# Tuning a nanobody against a DPANN dihydrofolate reductase

The target is a dihydrofolate reductase from the DPANN group of archaea. The nanobody sits on a patch made of a helix, a neighboring strand and the surrounding loops. Every structure and binding outcome here comes from prediction, and none has been measured.

Target sequence: MELVLIAAVAENGAIGRDEIIPWRQTKKDRVKYKADMDRFVELTVPHPVIMGRKTYESIPEKYRPLPGRRNIVLTRDPNFFEEGITVVRSLEEALEIAQHTIPGGNIGFVIGGQEIYELAMPLADRIELTQIHREYEGNKFFPEIDDAWYLLRKERHQDLSFDTYARRGAT

Starting nanobody: QVQLVESGGGLVQAEGSLRLSCLVSGDVYILLLMGWYRQAPGKQREFVARIFLSGSTNYADSVRGRFTISKDNSKKTLYLQMGSLQPEDTAVYYCRLDYQGNYWGQGTQVTVSS

Structure prediction before any mutation:
């Protein structure tokens, strides 16, 4: 299974503020960044998506669970469950479920938050990053993309770019 | 269609034991992730135990050491061995399968008398 980190990040690296995605709060911003939402759906359907509980709860109630994708939610709370999701206690459990998902278990997407990105970074094969061309105040950040990674592709748009990173030096 | 049918519930005295079974029928080739959940009157459904394809298990703290989850892939059957039962274990117990979708059984009543 290919493991992919997918995120939208502000120029300053922010991915969220508390339980809010800053660039989705106004109608103007939602229209301006619609291409990110469309790309997220196009890339992730029908593959399993892996997230922390706070990220799951940040999805508007009418859109969760994310349709057409197995939703795998990491939490240590043994009493948390919801219809239509798979609850696990570790990344290893999440990956086991993801790789056996039919259809789409050939790719697993990590969709946040910060702690889950940090756990998955050492295991990831690819990063699909939407770079927002504006700074936003935030308290949750995407992990540093160090020199183990190189920019494979950049697709520029007026207000954002789609940046694909690949891992260097598979020997 | 995938169906889950629980059995083995009933009335038992405190400190007693029960074994629950869940038979999976229909087009299921692999028991990917299975578990037991329970719901006491007036409470939300809660996790009891789960077993992964690898055989790894998780238990709720309230049942660890007293309950054992297992499966028989050839019989497409999930089990819950419940020991040292207490009145607080009284609930409807539900079998769940995570496969291509999420499937639930109809539940089986477990009643523990003092």
């Amino acid at each position: 299974m290919e493991l992919v980190l997918i995120a939208a990040v502000a120029e300053n690296g922010a991915i969220g503020r508390d339980e809010i995605i800053p660039w989705r709060q106004t109608k103007k911003d939602r229209v301006k960044y619609k291409a990110d939402m469309d790309r997220f759906v196009e890339l992730t359907v029908p593959h399993p998506v892996i997230m922390g509980r706070k990220t799951y709860e940040s999805i508007p109630e009418k859109y969760r669970p994310l349709p057409g994708r197995r939703n795998i939610v990491l939490t240590r709370d043994p009493n948390f469950f919801e219809e239509g999701i798979t609850v696990v206690r570790s990344l290893e459990e999440a990956l086991e479920i993801a790789q056996h998902t039919i259809p789409g278990g050939n790719i697993g997407f990590v969709i946040g938050g910060q702690e889950i990105y940090e756990l998955a970074m050492p295991l990831a094969d690819r990063i699909e990053l939407t770079q927002i061309h504006r700074e936003y105040e935030g308290n949750k950040f995407f992990p540093e993309i160090d020199d183990a990674w190189y920019l494979l592709r950049k697709e520029r748009h007026q207000d954002l770019s789609f940046d694909t990173y690949a891992r260097r030096g598979a020997t | 269609q995938v169906q889950l049918v629980e059995s083995g519930g009933g009335l038992v005295q405190a400190e007693g034991s029960l074994r629950l079974s869940c038979l999976v029928s229909g087009d299921v080739y692999i028991l990917l992730l299975m578990g037991w959940y329970r719901q006491a009157p007036g409470k939300q459904r809660e996790f009891v135990a789960r077993i992964f394809l690898s055989g790894s298990t998780n238990y709720a703290d309230s049942v660890r050491g007293r309950f054992t989850i297992s499966k028989d892939n050839s019989k497409k059957t999930l089990y819950l061995q419940m020991g040292s039962l207490q009145p607080e274990d009284t609930a409807v117990y539900y079998c769940r399968l995570d496969y291509q979708g999420n499937y639930w059984g109809q539940g089986t009543q477990v009643t523990v008398s003092s």

The target's helix presents Glu93, Glu96, Ile97 and His100, mainly to the nanobody's CDR1 and CDR2 loops. Its strand carries Thr86 and Val87, while its loops offer Arg70 and Ile102 to CDR3, and Pro78 and Phe81 to the framework. Each candidate is made from, and compared with, the best design so far, called the parent. All substitutions are in the binder.

## 1. L33W/F52H/N102L

Binder Leu33 rests on target Ile97, and binder Phe52 covers target Val88, Glu93, Glu96 and Ile97. Asn102 in CDR3 only grazes the strand region.

Our calculations indicate that the trio strongly disfavors complex formation. No reliable pose emerges. Disturbed hydrophobic packing around target Ile97 is a plausible cause, though the three effects cannot be separated.

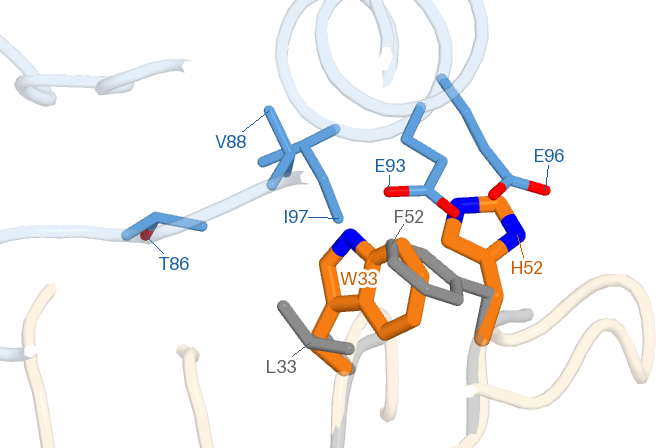
F52H and L33W overlaid on the parent's pose, with old side chains gray, new ones orange and target residues, including Glu93 and Ile97, blue. Here and below, any dashes link polar atoms that lie close in one sampled model; a bond that most other predictions lack is treated as absent in the text.

## 2. S56N

Ser56 in CDR2 has no consistent contact with the target.

When it comes to S56N, predicted binding stays about where it was, so the parent is kept. The asparagine just brushes target Glu93, probably too lightly to matter.

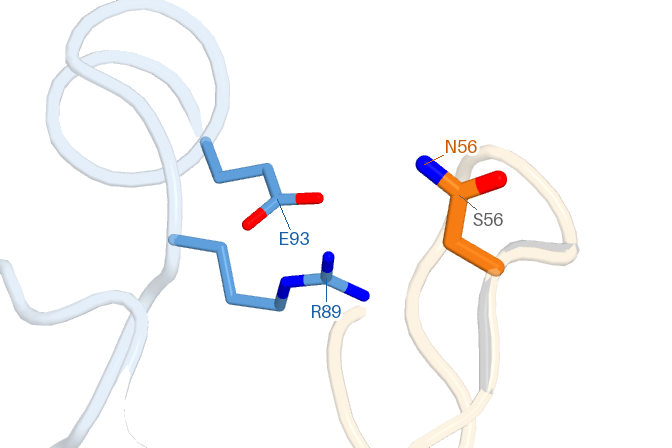
S56N near target Arg89 and Glu93, with the parent overlaid on the new pose.

## 3. L33I/N58T/Y99D

Binder Leu33 touches target Ile97, and binder Asn58 lies against target Arg89 while hydrogen bonding to target Glu93. In CDR3, the Tyr99 backbone bonds to target Arg70.

Summary for L33I/N58T/Y99D: a large predicted setback. The nanobody cannot be placed with confidence. Isoleucine and threonine both branch close to the backbone and may fit poorly, but the new charge could also be responsible.

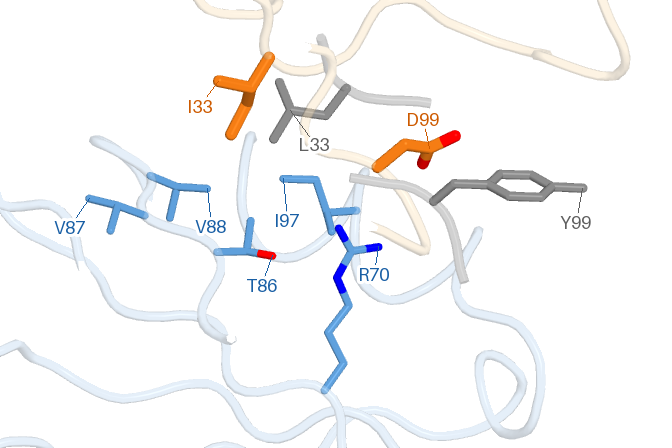
L33I and Y99D with target Arg70, Thr86 and Ile97.

## 4. L32V

Leu32 in CDR1 nestles against target Ile97 and His100, about one helical turn apart.

The calculations indicate that L32V disfavors complex formation, and the pose becomes uncertain. Valine is still hydrophobic but one carbon shorter, so it may lack the reach to span both residues.

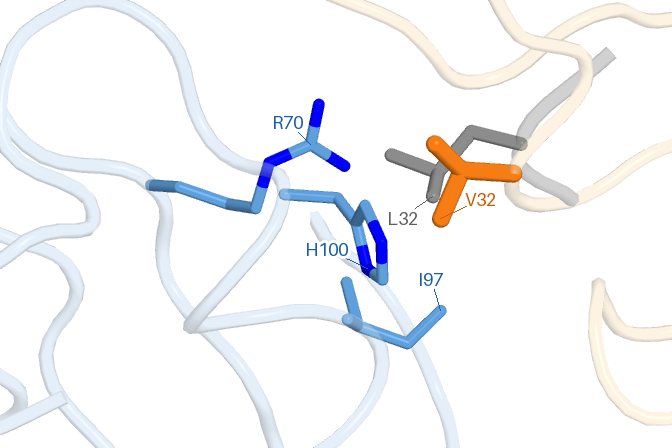
L32V with target Arg70, Ile97 and His100.

## 5. N58Y

Asn58 in CDR2 contacts target Arg89 and hydrogen bonds to target Glu93.

Now, with N58Y, predicted binding gets much worse. There is no dependable pose to inspect, but a bulky ring probably cannot fit where the small amide meets these charged side chains.

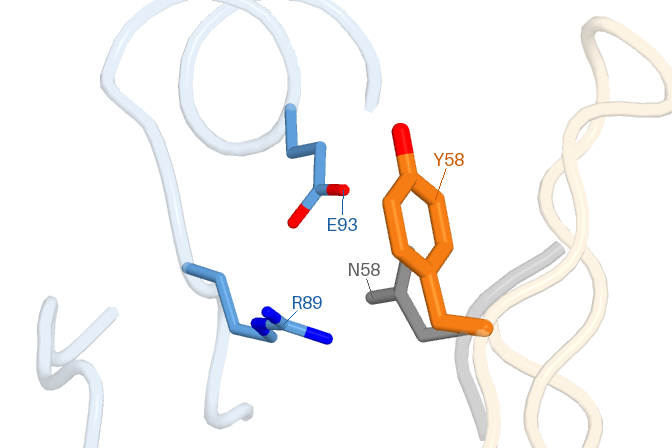
N58Y overlaid on the parent's pose beside target Arg89 and Glu93.

## 6. I30S/N102D

Binder Ile30 lightly touches target His100, while binder Asn102 skims target Arg70 and the stretch from Glu83 to Thr86.

For this pair, the prediction is a setback, with no trustworthy placement. Aspartate might be unwelcome near target Glu83 and the backbone carbonyls, or serine might alter CDR1. Such faint original contacts do not settle it.

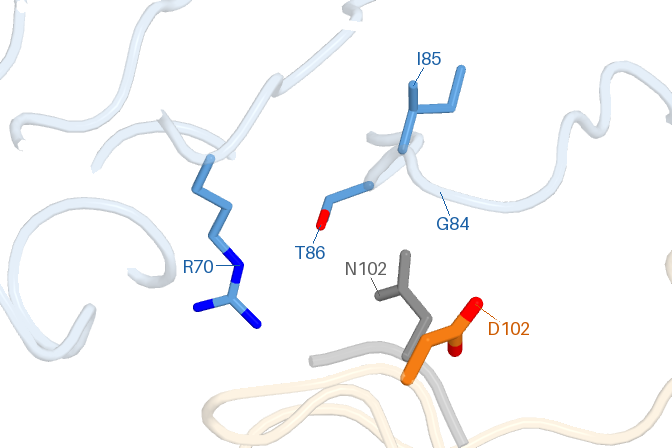
N102D with target Arg70, Gly84, Ile85 and Thr86.

## 7. Y29R/T57I

Neither Tyr29 in CDR1 nor Thr57 in CDR2 holds a steady contact with the target.

Our calculations indicate that Y29R/T57I favors complex formation, and it becomes the parent. The new residues make no steady contact either. Elsewhere, binder Ile30 settles onto target His100, binder Leu53 onto target Glu96, and binder Arg96 gains a hydrogen bond to the target's Glu83 backbone. The benefit seems indirect, perhaps through loop shape, and cannot be assigned to either substitution.

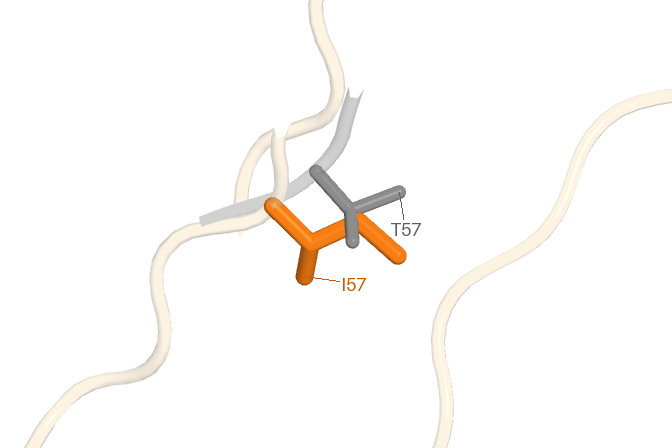
T57I, with no target residue close enough to draw.

## 8. R96L

Arg96 in CDR3 hydrogen bonds to the backbone of target Glu83 and Ile85.

When it comes to R96L, modelled binding gets better, and this candidate is the new parent. Leucine has no lasting target contact, and binder Leu53 and Gln100 lose some of theirs. However, binder Arg50 gains a salt bridge to target Glu93, despite also nearing the positive target Arg89. A shift in how the nanobody sits may outweigh the lost bonds.

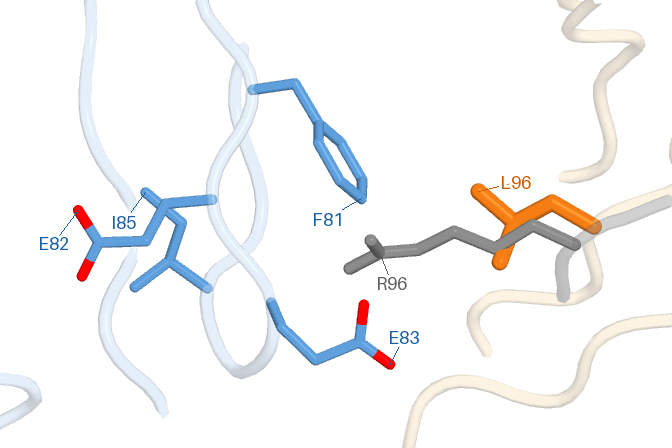
R96L with target Phe81, Glu82, Glu83 and Ile85.

## 9. L32F/Y59T

Binder Leu32 spans target Ile97 and His100, while binder Tyr59 hardly reaches target Arg89.

Summary for L32F/Y59T: a major computed setback, without a convincing pose. Phenylalanine may be too bulky against the helix, although losing the tyrosine could contribute.

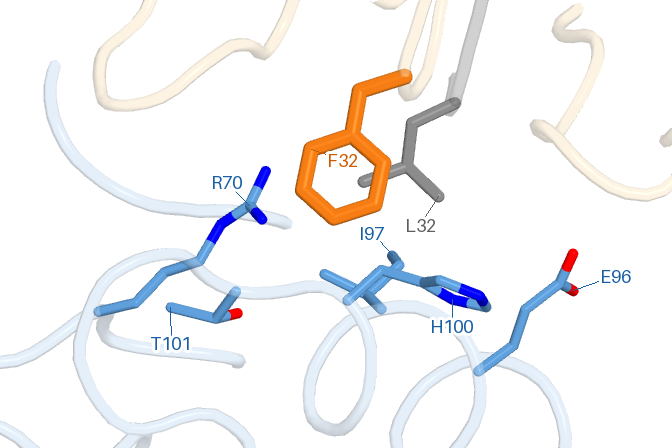
L32F with target Arg70, Glu96, Ile97 and His100.

## 10. L32Y/R50D/N58D

Binder Leu32 lies on the helix and binder Asn58 on target Arg89. Binder Arg50, also near that arginine, bonds to the target's Val87 backbone and pairs with its Glu93.

The calculations indicate that this set heavily disfavors complex formation. No clear binding geometry remains. Two new carboxylates near target Glu93 would be expected to turn attraction into repulsion, and the tyrosine may add crowding.

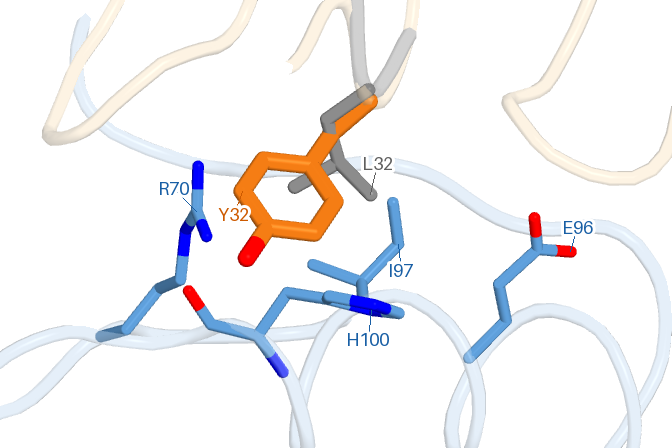
L32Y overlaid on the parent's pose near target Ile97 and His100.

## 11. L53N

Leu53 in CDR2 leans on target His100 and shares a backbone hydrogen bond with target Glu96.

Now, with L53N, predicted binding is essentially unchanged, and the parent stays. Asparagine only grazes target Glu96, while binder Gln100 picks up contact with target Thr101. The leucine's contacts appear dispensable or compensated here.

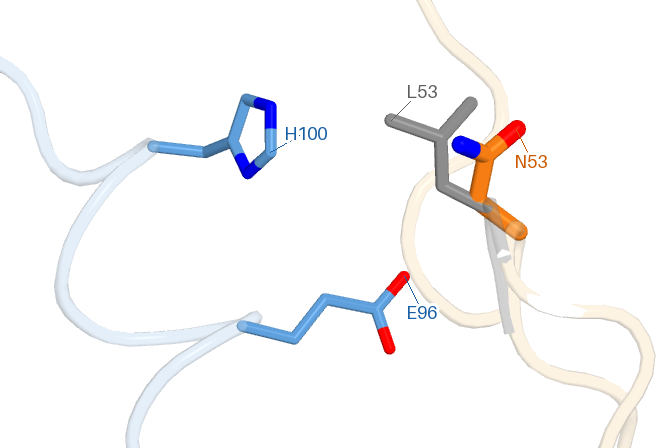
L53N with target Glu96 and His100.

## 12. I30N/L53N

Binder Ile30 and Leu53 both press against target His100, and the latter also bonds to target Glu96.

For I30N/L53N, the prediction is a large setback. Both asparagines make only glancing contact with the helix, and binder Tyr99 loses its backbone bond to target Arg70. Since L53N alone is neutral, the cost in this parent seems to come from I30N, or from removing both hydrophobic contacts together.

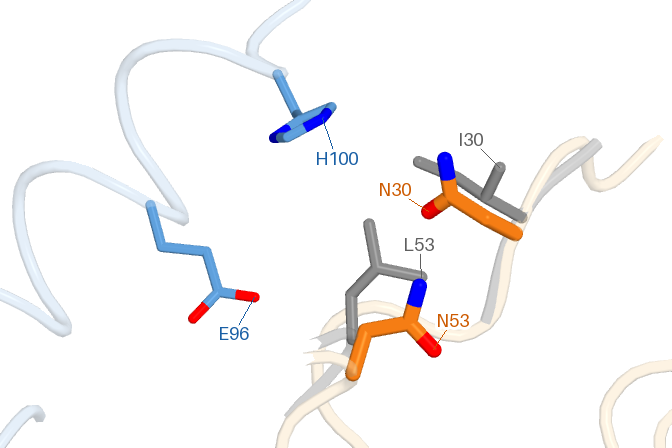
L53N and I30N with target Glu96 and His100.

## 13. I30Q/L32V/R50S

Binder Ile30 and Leu32 share target His100, with the leucine also on target Ile97. Binder Arg50 engages the target's Val87 backbone and Glu93.

Our calculations indicate that the combination strongly disfavors complex formation. The glutamine merely brushes target His100, the valine keeps that histidine but misses target Ile97, and the serine holds nothing. Binder Tyr99 again loses its bond to target Arg70. Several losses probably add up, and the valine's short reach fits candidate 4.

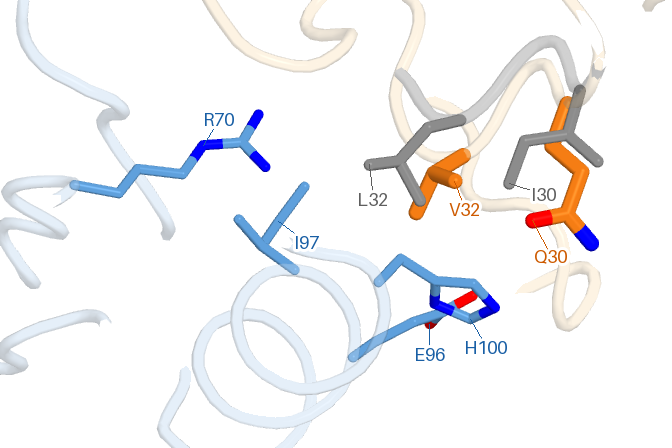
L32V and I30Q with target Arg70, Ile97 and His100.

## 14. L32I/L33Y

Both CDR1 leucines contact target Ile97, and binder Leu32 also meets target His100.

Summary for L32I/L33Y: a severe predicted setback. The complex has no reliable geometry. Altered branching beside a much larger ring may spoil the fit to the helix, though either could suffice.

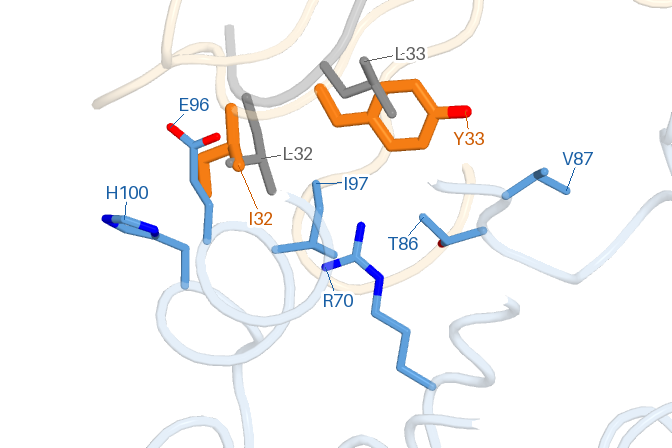
L32I and L33Y with target Thr86, Val87, Ile97 and His100.

## 15. I30N/L53N/L96R

Binder Ile30 and Leu53 rest on target His100, while binder Leu96 has no steady partner.

The calculations indicate that this trio strongly favors complex formation, and it becomes the parent. The asparagines scarcely touch the helix, but the restored Arg96 bonds to the backbone of target Glu83 and Ile85. Framework Arg45 gains packing on target Phe81 and a salt bridge to target Glu83, and binder Leu32 adds target Glu96. Binder Arg50 and Ser54 give up their hydrogen bonds to target Val87 and Glu96, respectively.

Only position 96 separates this from candidate 12, so arginine makes the difference in this background, even though leucine is preferred in candidate 8. Perhaps a looser hold on the helix lets the nanobody settle toward the target's Phe81 loop, provided arginine is there to anchor it.

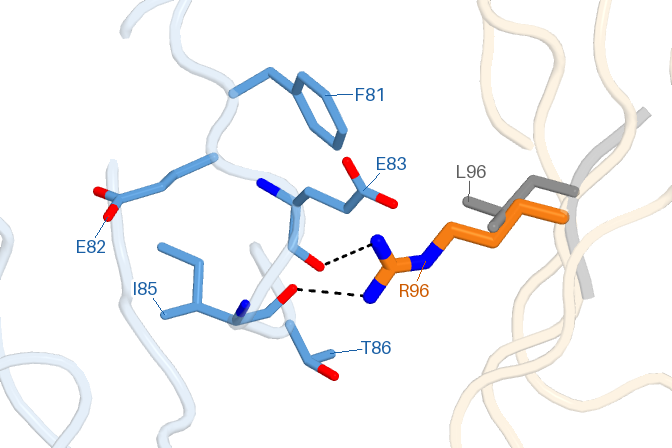
L96R with target Phe81, Glu83, Ile85 and Thr86.

## 16. L33V/Y59V/Q100F

Binder Leu33 sits on target Ile97, and binder Tyr59 now skims target Pro78. Gln100 in CDR3 lies against target Ile102, with a hydrogen bond between their backbones.

When it comes to these three, predicted binding gets far worse, and the placement is unreliable. Valine may fall short of target Ile97, or phenylalanine may disturb the backbone pairing, but neither is tested alone.

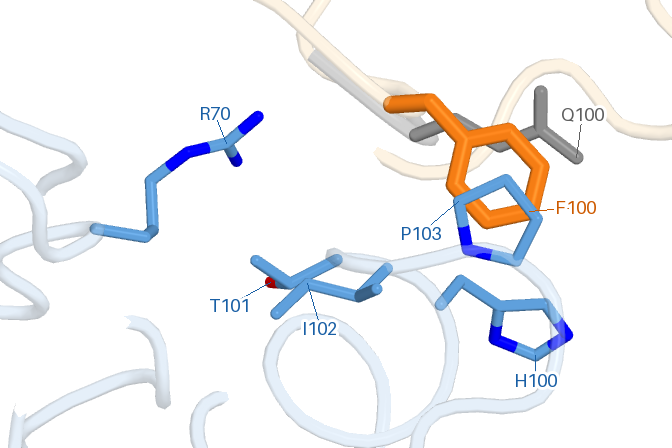
Q100F with target Arg70, Thr101, Ile102 and Pro103.

## 17. N53K/D98Q

Binder Asn53 is only just in touch with target Glu96. Asp98 in CDR3 packs against target Thr86 and hydrogen bonds to it.

For N53K/D98Q, the computed result is a large setback, with no well-defined pose. The longer, neutral glutamine may break the link to the strand, though an effect of the lysine cannot be excluded.

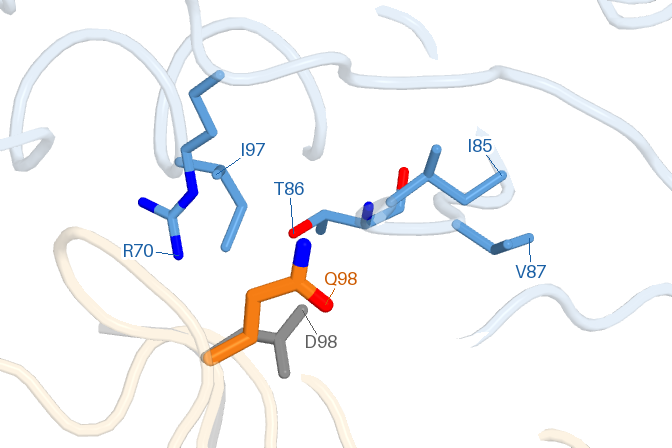
D98Q overlaid on the parent's pose near target Arg70, Thr86 and Val87.

## 18. F52Y

Phe52 in CDR2 lies across target Glu93, Glu96 and Ile97.

Our calculations indicate that F52Y disfavors complex formation. Tyrosine bonds to the target's Val87 backbone and contacts its Arg89 and Glu93, but neither this ring nor binder Leu33 now packs against target Ile97. Satisfying the hydroxyl seems to cost hydrophobic packing that the new hydrogen bonds, here and elsewhere, do not repay.

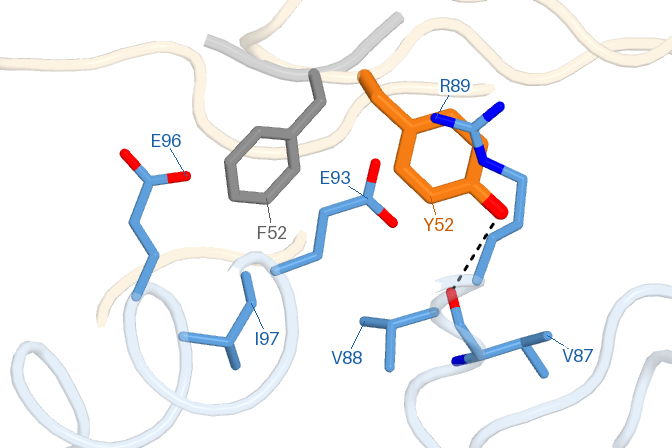
F52Y with target Val87, Arg89, Glu93 and Ile97.

## The resulting design and what the target wants

Candidate 15 is the best overall, predicted to bind far better than the start. It carries Y29R/I30N/L53N/T57I, with position 96 back to its original arginine.

Final nanobody: QVQLVESGGGLVQAEGSLRLSCLVSGDVRNLLLMGWYRQAPGKQREFVARIFNSGSINYADSVRGRFTISKDNSKKTLYLQMGSLQPEDTAVYYCRLDYQGNYWGQGTQVTVSS

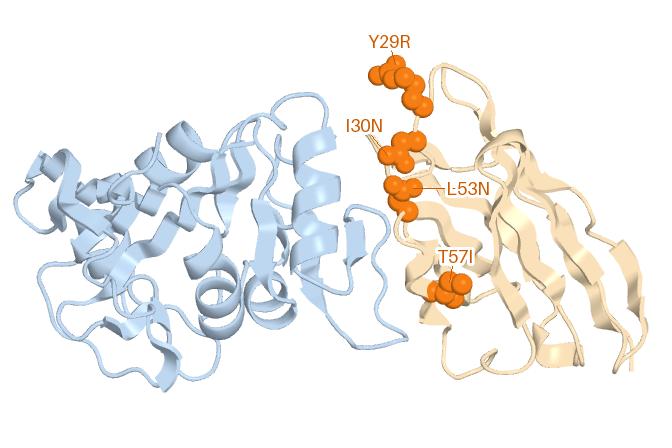
The final complex, with the target pale blue, the binder pale orange and side chains that differ from the start as orange spheres.

The predictions favor a closely fitted hydrophobic cluster of binder Leu32, Leu33 and Phe52 around target Ile97. Single substitutions support this at positions 32 and 52, while the evidence for 33 comes only from combinations. Beside the cluster, they favor a compact Asn58 against target Arg89 and a positive Arg50 facing target Glu93.

Along the strand and loops, the favored contacts are largely polar. Binder Arg96 holds the target's Glu83 and Ile85 backbone, binder Asp98 and Asn102 bond to target Thr86, and the CDR3 backbone meets target Arg70 and Ile102. Framework Tyr37, Arg45 and Trp104 surround target Phe81, though they are never varied.

The predictions argue against shortening binder residue 32, adding a hydroxyl at 52 or putting a large ring at 58. Less directly, they discourage aromatics at 32 or 33 and acids near target Glu93. Binder positions 30, 53 and 96 are best chosen together, since the two asparagines are favored with arginine at 96 and strongly disfavored with leucine.